Nanobody substitutions against a Bacteroidota 3'-5' exonuclease

The target was a 3'-5' exonuclease from Bacteroidota, possibly a single domain of the protein. Its site combined a hydrophobic patch, a glutamate-rich helix and loops near the N-terminus.

Target sequence: MNIVKEISKEEIKDLPLWKFEGQITLVEKDEDWDEVIPKLWRAEILGFDTEAKPVFRKGQYNPVSLIQLATDDEVFLIRNLLCGFPGDLIRIFEDPAIIKVGAAIHDDLKDLQKLRKFKPAGFEDIGVIARENGMLQSGAKNLTAIFLKKRISKAQQTSNWEKAELTEAQMDYAATDAYLGLKVYEVFEEIGWV

Starting nanobody (VHH): QVQLQESGGGLVQAGGSLRLSCAASGSTDDILVSGWYRQAPGKEREQVAGILVFGITNYADSVKGRFTISRDNDTVYLQMNSLKPEDTAVYYCAAATSVRGFRRGVYDYWGQGTQVTVSS

Folding the sequences together gives this model.
Amino acid sequence: MNIVKEISKEEIKDLPLWKFEGQITLVEKDEDWDEVIPKLWRAEILGFDTEAKPVFRKGQYNPVSLIQLATDDEVFLIRNLLCGFPGDLIRIFEDPAIIKVGAAIHDDLKDLQKLRKFKPAGFEDIGVIARENGMLQSGAKNLTAIFLKKRISKAQQTSNWEKAELTEAQMDYAATDAYLGLKVYEVFEEIGWV
Amino acid sequence: QVQLQESGGGLVQAGGSLRLSCAASGSTDDILVSGWYRQAPGKEREQVAGILVFGITNYADSVKGRFTISRDNDTVYLQMNSLKPEDTAVYYCAAATSVRGFRRGVYDYWGQGTQVTVSS
Repeated sequence: MNIVKEISKEEIKDLPLWKFEGQITLVEKDEDWDEVIPKLWRAEILGFDTEAKPVFRKGQYNPVSLIQLATDDEVFLIRNLLCGFPGDLIRIFEDPAIIKVGAAIHDDLKDLQKLRKFKPAGFEDIGVIARENGMLQSGAKNLTAIFLKKRISKAQQTSNWEKAELTEAQMDYAATDAYLGLKVYEVFEEIGWV
Repeated sequence: QVQLQESGGGLVQAGGSLRLSCAASGSTDDILVSGWYRQAPGKEREQVAGILVFGITNYADSVKGRFTISRDNDTVYLQMNSLKPEDTAVYYCAAATSVRGFRRGVYDYWGQGTQVTVSS
């Protein structure tokens, strides 16, 4: 087992910039769920992330305004304040047979539960798995660099996720952020960590 | 959009060594798994060795301890030591853009093959 445990900023700079290049599907209307839900049920593993409009004053809170779910070839960007947070999606989040995997997802789950009550099952955190298996770094940027040999942009991390129309850069960032969780988890499967 | 070219095959006596190379060209940044396969006449193609982009390797039991897979940028190598006549085969380089190719043997790109012949 000769996996490097950490990667330097200098090494990351030399890696190719990476983004999800498959189909990005915006889910912005209640009627979109009819086509989206069956695709999500077919997945064994979904990459997972959320976004909210940033809060810059202590004590303030913005609700989750984007939920990202990634398959190998399609990422769904769910604008939940526009299309809702339906029971069908909640059933997917409660099903332990469908893995939902992301980076640093504990607060994401807490924030989703502020929207509606549900009992999450099948959620996995690549940072936790990495630490449990001896990694010295557990952040999404670092794990992507170590296991996929790619670097990612964080330029849109603190952008306004409640905009009327998300920009292409925002959509690329959000899709990539969920997709990387899926791809790193797949590596963990192949090396026997999960 | 990836092309793979093997080199380094040939005739060698039993107990000898050969080093195969696989040069990749095209959209090589997307490759996450590389591997070597072999096919002897009248036999099924079998995995010899695989390597993930971050350096983790696997080997067929029949070659473990004798063969070493490695990579350097866009080139993948197979160092074959202590060769036996049963290692005689056409050796193929393979690459995939999904890590699932590492264990499942599902590869997107294949080379044309290079002959290795080990005489008694």

All structures and outcomes came from a model that predicts and scores interfaces, and none was confirmed by experiment. Residues are numbered sequentially along each chain, without an antibody numbering scheme. Substitutions were always in the binder, and each mutant was built from and compared with the best design so far, called the reference.

At the start, CDR1 lay against target P16, L148 and K150, CDR2 covered the patch around target F147 and V187, and CDR3 faced the acidic helix.

1. D29->Q, V99->H and R100->N were made together. D29 had touched target P16 and K150, V99 had rested on E186, V187 and E190, and R100 had formed salt bridges with D72 and E186. The mutant was far inferior by the score and was dropped. Q29 moved to target E21, H99 only grazed E190, and N100 lay against E189. Lost packing and salt bridges may both have contributed.

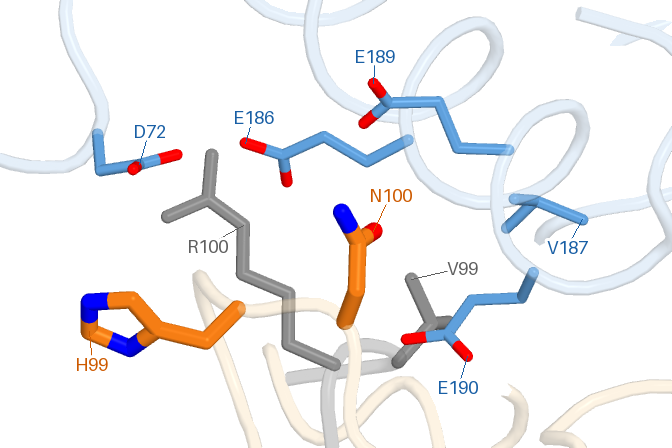
R100->N and V99->H near target D72, E186, V187, E189 and E190, with old side chains in gray, new ones in orange and target residues in blue. Only one of the repeated predictions is pictured each time, with dashes for its possible hydrogen bonds; the text counts only contacts that most of the models share.

2. R103->S replaced a CDR3 arginine that lay against target E190 and hydrogen-bonded to its backbone. The substitution was predicted to stabilize the complex, and the mutant became the reference. S103 kept a main-chain hydrogen bond to E190 and also bonded to its side chain, while binder R100 traded its salt bridges with target D72 and E186 for E190. A small hydroxyl probably fitted beside this carboxylate more easily.

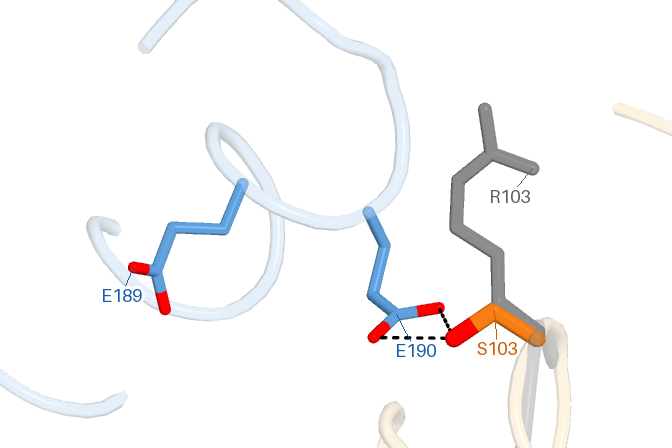
R103->S beside target E189 and E190.

3. D29->Y and L32->W in CDR1 came with R100->H in CDR3. D29 had contacted target P16 and K150, L32 had touched L148, and R100 had paired with E189 and E190. The mutant was superior by the score, and all three were carried forward. Y29 lay across target F20, E21, G22 and Y179, hydrogen-bonding to the G22 backbone and, through its own backbone, to W18. W32 reached target W18, L148, K150, Y179 and K183, and H100 hydrogen-bonded to E189 and E190. Broader aromatic packing plausibly outweighed the loss of CDR2 contact with target I3, though no substitution was isolated.

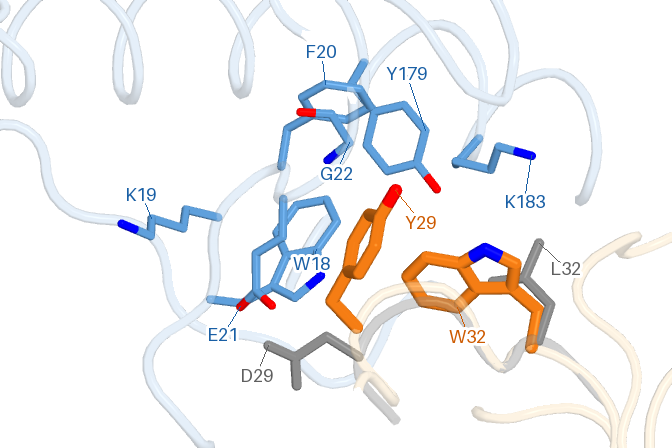
D29->Y and L32->W near target W18, F20, Y179 and K183, with the old binder laid onto the new pose.

4. Y29->Q, V99->L and F102->Y altered the tyrosine on the target F20 loop, the valine on target V187 and a CDR3 phenylalanine against target E190. They were predicted to destabilize the complex severely and were discarded. The model could not place the binder reliably, so contacts offered no explanation.

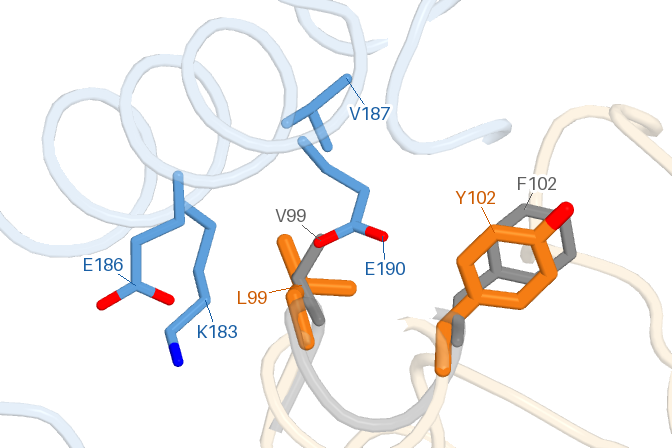
V99->L and F102->Y near target E186, V187 and E190, with the mutant laid onto the reference pose.

5. Y29->W and W32->F exchanged the CDR1 aromatics around target W18 and Y179, and S103->E replaced the serine bonded to target E190. By the score this mutant was inferior, and the reference stood. W29 kept the packing but lost the bond to target G22, F32 no longer reached K150 or Y179, and E103 put a negative charge beside E190. The smaller ring at 32 and charge repulsion were both plausible costs.

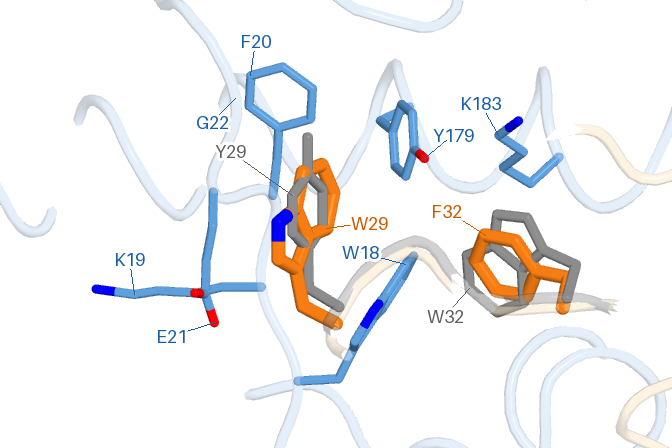
Y29->W and W32->F among target W18, F20, G22, Y179 and K183.

6. S27->D, Y29->F and I56->L were combined. S27 in CDR1 had brushed target E21, Y29 had bonded to G22, and I56 in CDR2 had touched M1. The mutant was about level by the score and was not kept. D27 found no steady partner, L56 stayed on target M1, and F29 covered the loop without the G22 bond. The ring at 29 therefore seemed more important than its hydroxyl, although offsetting effects were possible.

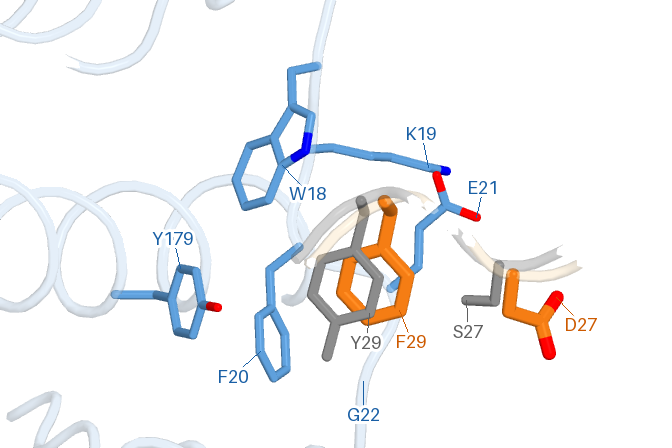
Y29->F and S27->D beside target W18 through G22 and Y179.

7. Y29->K alone replaced the ring lying on target F20, E21, G22 and Y179. It was predicted to destabilize the complex greatly and was rejected. No dependable binding geometry emerged, suggesting that a flexible, charged chain could not stand in for a flat aromatic face.

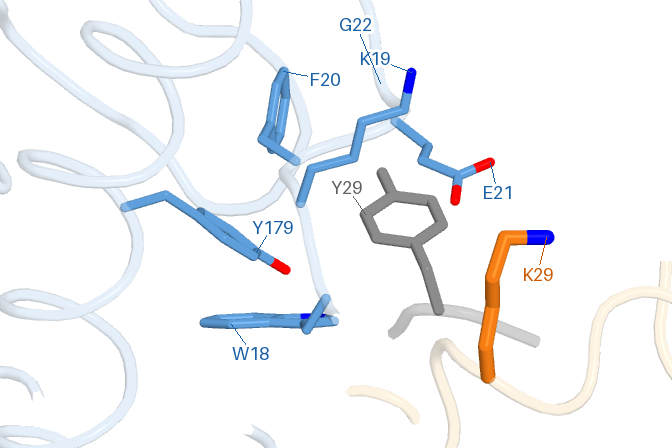
Y29->K near target F20, E21, G22 and Y179.

8. H100->F replaced the histidine hydrogen-bonded to target E189 and E190. The mutant proved far inferior by the score, so H100 stayed. F100 rested against target E186 and E189 without hydrogen bonds. A nonpolar ring probably left these carboxylates short of a partner.

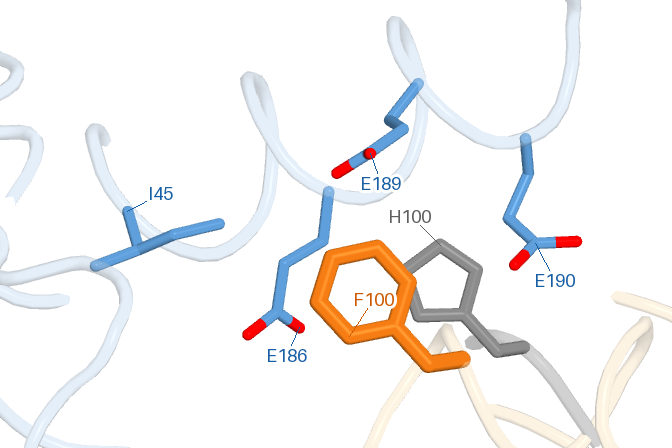
H100->F beside target E186, E189 and E190.

9. S103->R restored the starting residue in place of the serine bonded to target E190. A large destabilization was predicted, and serine was retained. The binder's placement became uncertain, but the result agreed with mutant 2 in suggesting that a small side chain suited this spot better than a long, positive one.

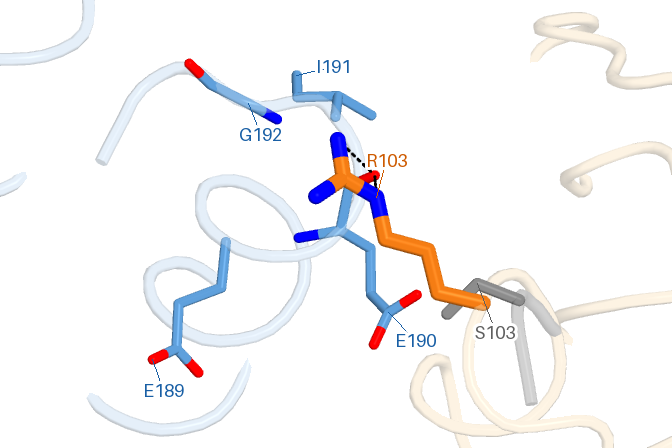
S103->R near target E189, E190 and I191.

10. Y29->H, F54->Y and F102->Y changed a ring in each CDR. Y29 had covered the target F20 loop, F54 had sat on F147, K149 and V187, and F102 had touched E190. The mutant was far inferior by the score and was set aside. With no reliable complex to inspect, the cost of a hydroxyl in the hydrophobic patch remained only one possibility.

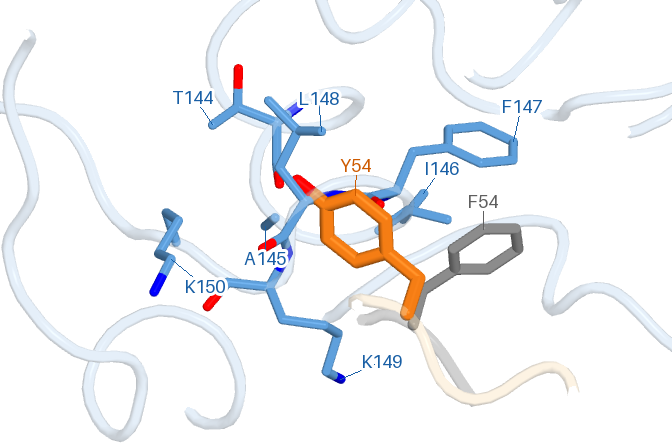
F54->Y near target F147, L148 and K149, with the mutant laid onto the reference pose.

11. Y29->L, F54->A and S103->E replaced residues contacting target F20, F147 and E190, respectively. The set was predicted to destabilize the complex strongly and was not adopted. The model settled on no clear arrangement, and lost aromatic surface could not be separated from charge repulsion as a cause.

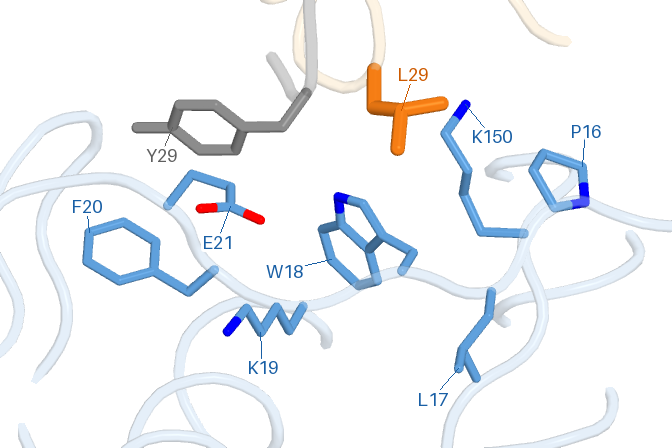
Y29->L near target P16, W18, F20 and K150.

12. H100->Y again replaced the histidine bonded to target E189 and E190. Predicted stability was essentially unchanged, and the reference stood. Y100 lay against target E186 and E189 as phenylalanine had, but also hydrogen-bonded to E189. Read with mutant 8, this suggested that a ring here needed a hydrogen-bond donor.

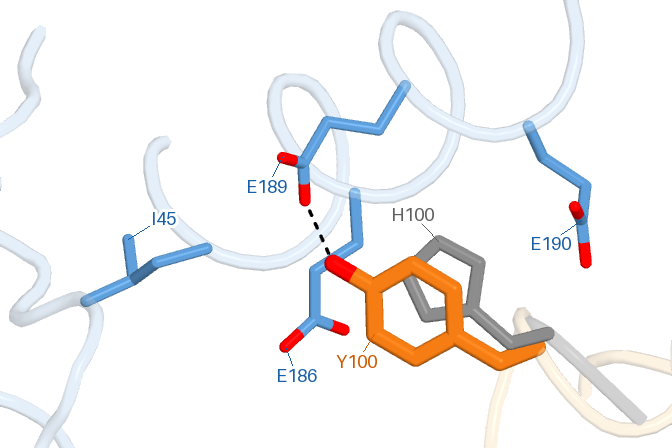
H100->Y beside target E186, E189 and E190.

13. D30->S changed a CDR1 aspartate that only skimmed target Y179. The mutant was comparable by the score and was not carried forward. S30 was just as peripheral, so the charge here probably mattered little.

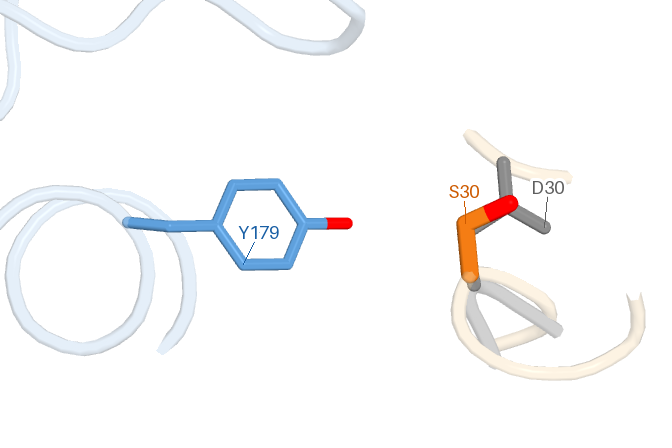
D30->S beside target Y179.

14. F102->L replaced the ring resting on target E190. This mutant was superior by the score and became the reference. L102 hardly reached E190 and no new interaction appeared, so the contacts did not explain the gain.

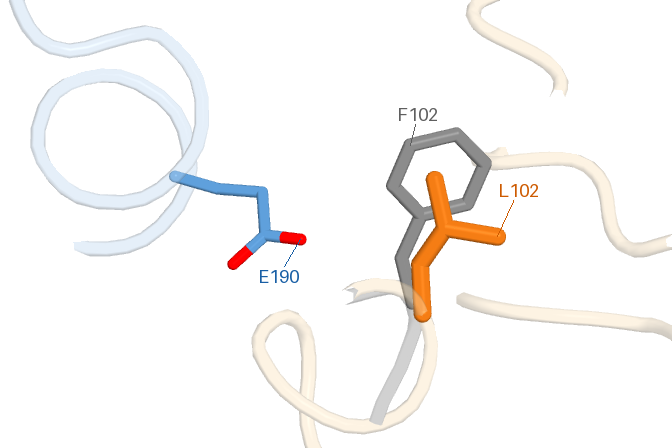
F102->L beside target E190.

15. Y29->G, D30->T and T97->E came together. Y29 had covered the target F20 loop, whereas D30 and the CDR3 residue T97 had only brushed target Y179 and K183, respectively. The complex was predicted to be much less stable, and the mutant was dropped. G29 made only faint contact with target W18 and K150, T30 had no steady partner, E97 remained marginal, and binder W32 lost target Y179. Removal of the ring was the likeliest cause, though it was not isolated.

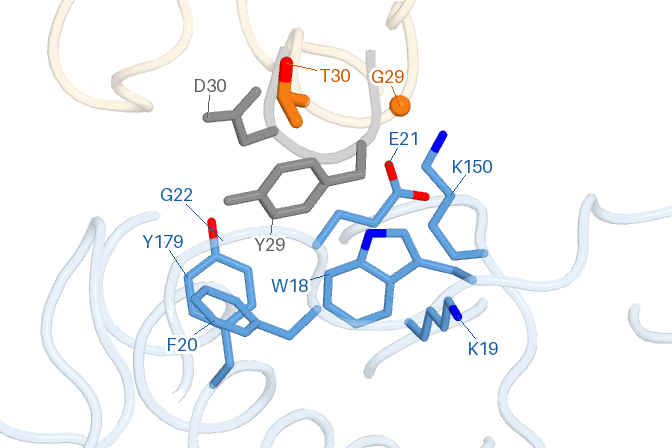
Y29->G and D30->T near target W18, F20, K150 and Y179.

16. L52->I and F54->Y in CDR2 were joined by T97->S. F54 had nestled among target F147, K149, V187 and I191, while L52 and T97 had lightly touched E190 and K183, respectively. The mutant was far inferior by the score and was discarded. It could not be positioned with confidence. As in mutant 10, tyrosine at 54 was a suspect, but it was never tested alone.

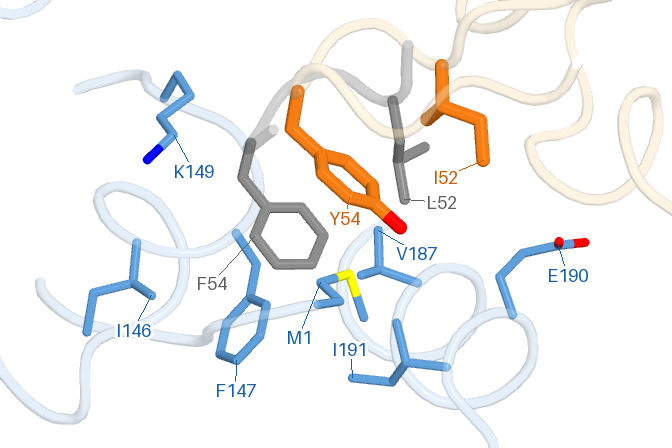
F54->Y and L52->I near target F147, V187, E190 and I191.

17. Y29->D, F54->S and V99->A shrank the side chains on the target's F20 loop, hydrophobic patch and acidic helix, respectively. They were predicted to destabilize the complex sharply, and none was kept. No trustworthy placement resulted, perhaps because all three CDRs lost packing surface at once.

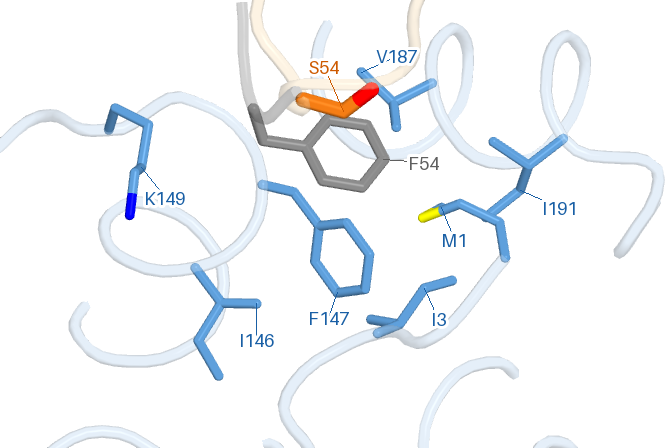
F54->S near target F147, K149, V187 and I191, with the mutant laid onto the reference pose.

18. Y29->W came with V53->I and I56->L in CDR2. Y29 had lain on the target F20 loop and bonded to G22, V53 had touched L148 and K149, and I56 had touched M1 and I191. The mutant was superior by the score and became the reference. W29 covered target F20, E21, G22 and Y179 without the G22 bond, I53 kept the valine's partners, and L56 retained M1. Binder S103 lost its main-chain bond to target E190. Larger side chains at 29 and 53 may have filled the interface better, but credit could not be assigned. The result also suggested that mutant 5 had suffered from F32 or E103 more than from W29.

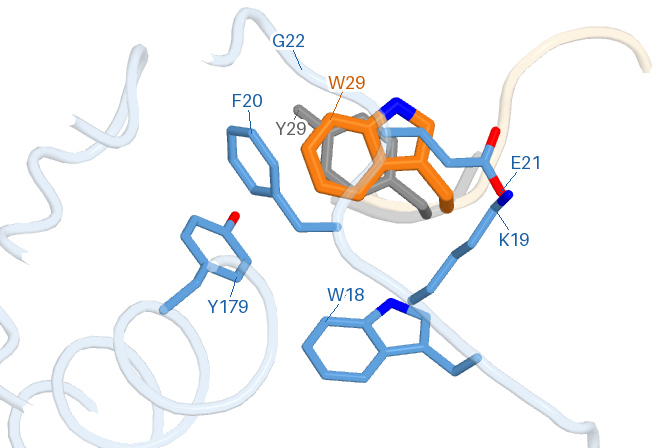
Y29->W against target W18, F20, E21, G22 and Y179.

Mutant 18 was the best design overall, far superior to the start by the score and with a confidently predicted interface. It carried D29->W, L32->W, V53->I, I56->L, R100->H, F102->L and R103->S.

Final sequence: QVQLQESGGGLVQAGGSLRLSCAASGSTWDIWVSGWYRQAPGKEREQVAGILIFGLTNYADSVKGRFTISRDNDTVYLQMNSLKPEDTAVYYCAAATSVHGLSRGVYDYWGQGTQVTVSS

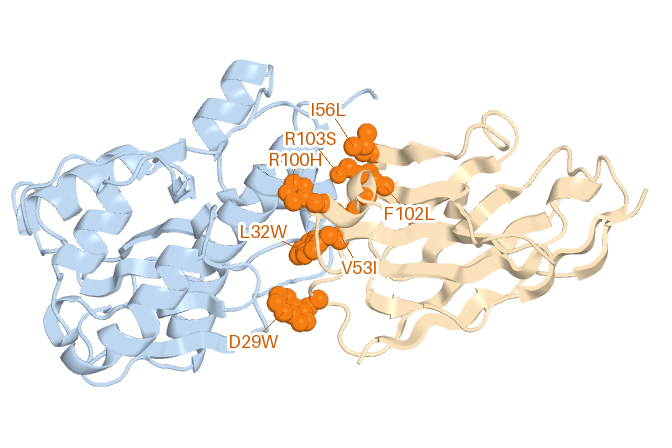
The whole final complex, with the target in pale blue, the binder in pale orange and side chains that differ from the start as orange spheres.

Against this target, the predictions favored large aromatics in CDR1: tryptophan, tyrosine or phenylalanine at 29 over the target F20 loop, and tryptophan at 32 among target W18, L148, Y179 and K183. In CDR2 they favored phenylalanine at 54 on target F147, V187 and I191, flanked by aliphatic residues at 53 and 56. Along the acidic helix they favored valine at 99, a hydrogen-bonding ring such as histidine or tyrosine at 100, leucine at 102 and serine at 103. The clearest things to avoid were lysine at 29, phenylalanine at 100 and arginine at 103, each tested alone. Smaller or nonaromatic residues at 29, replacements of F54 or V99, and glutamate at 103 were also disfavored, though only in combination with other substitutions.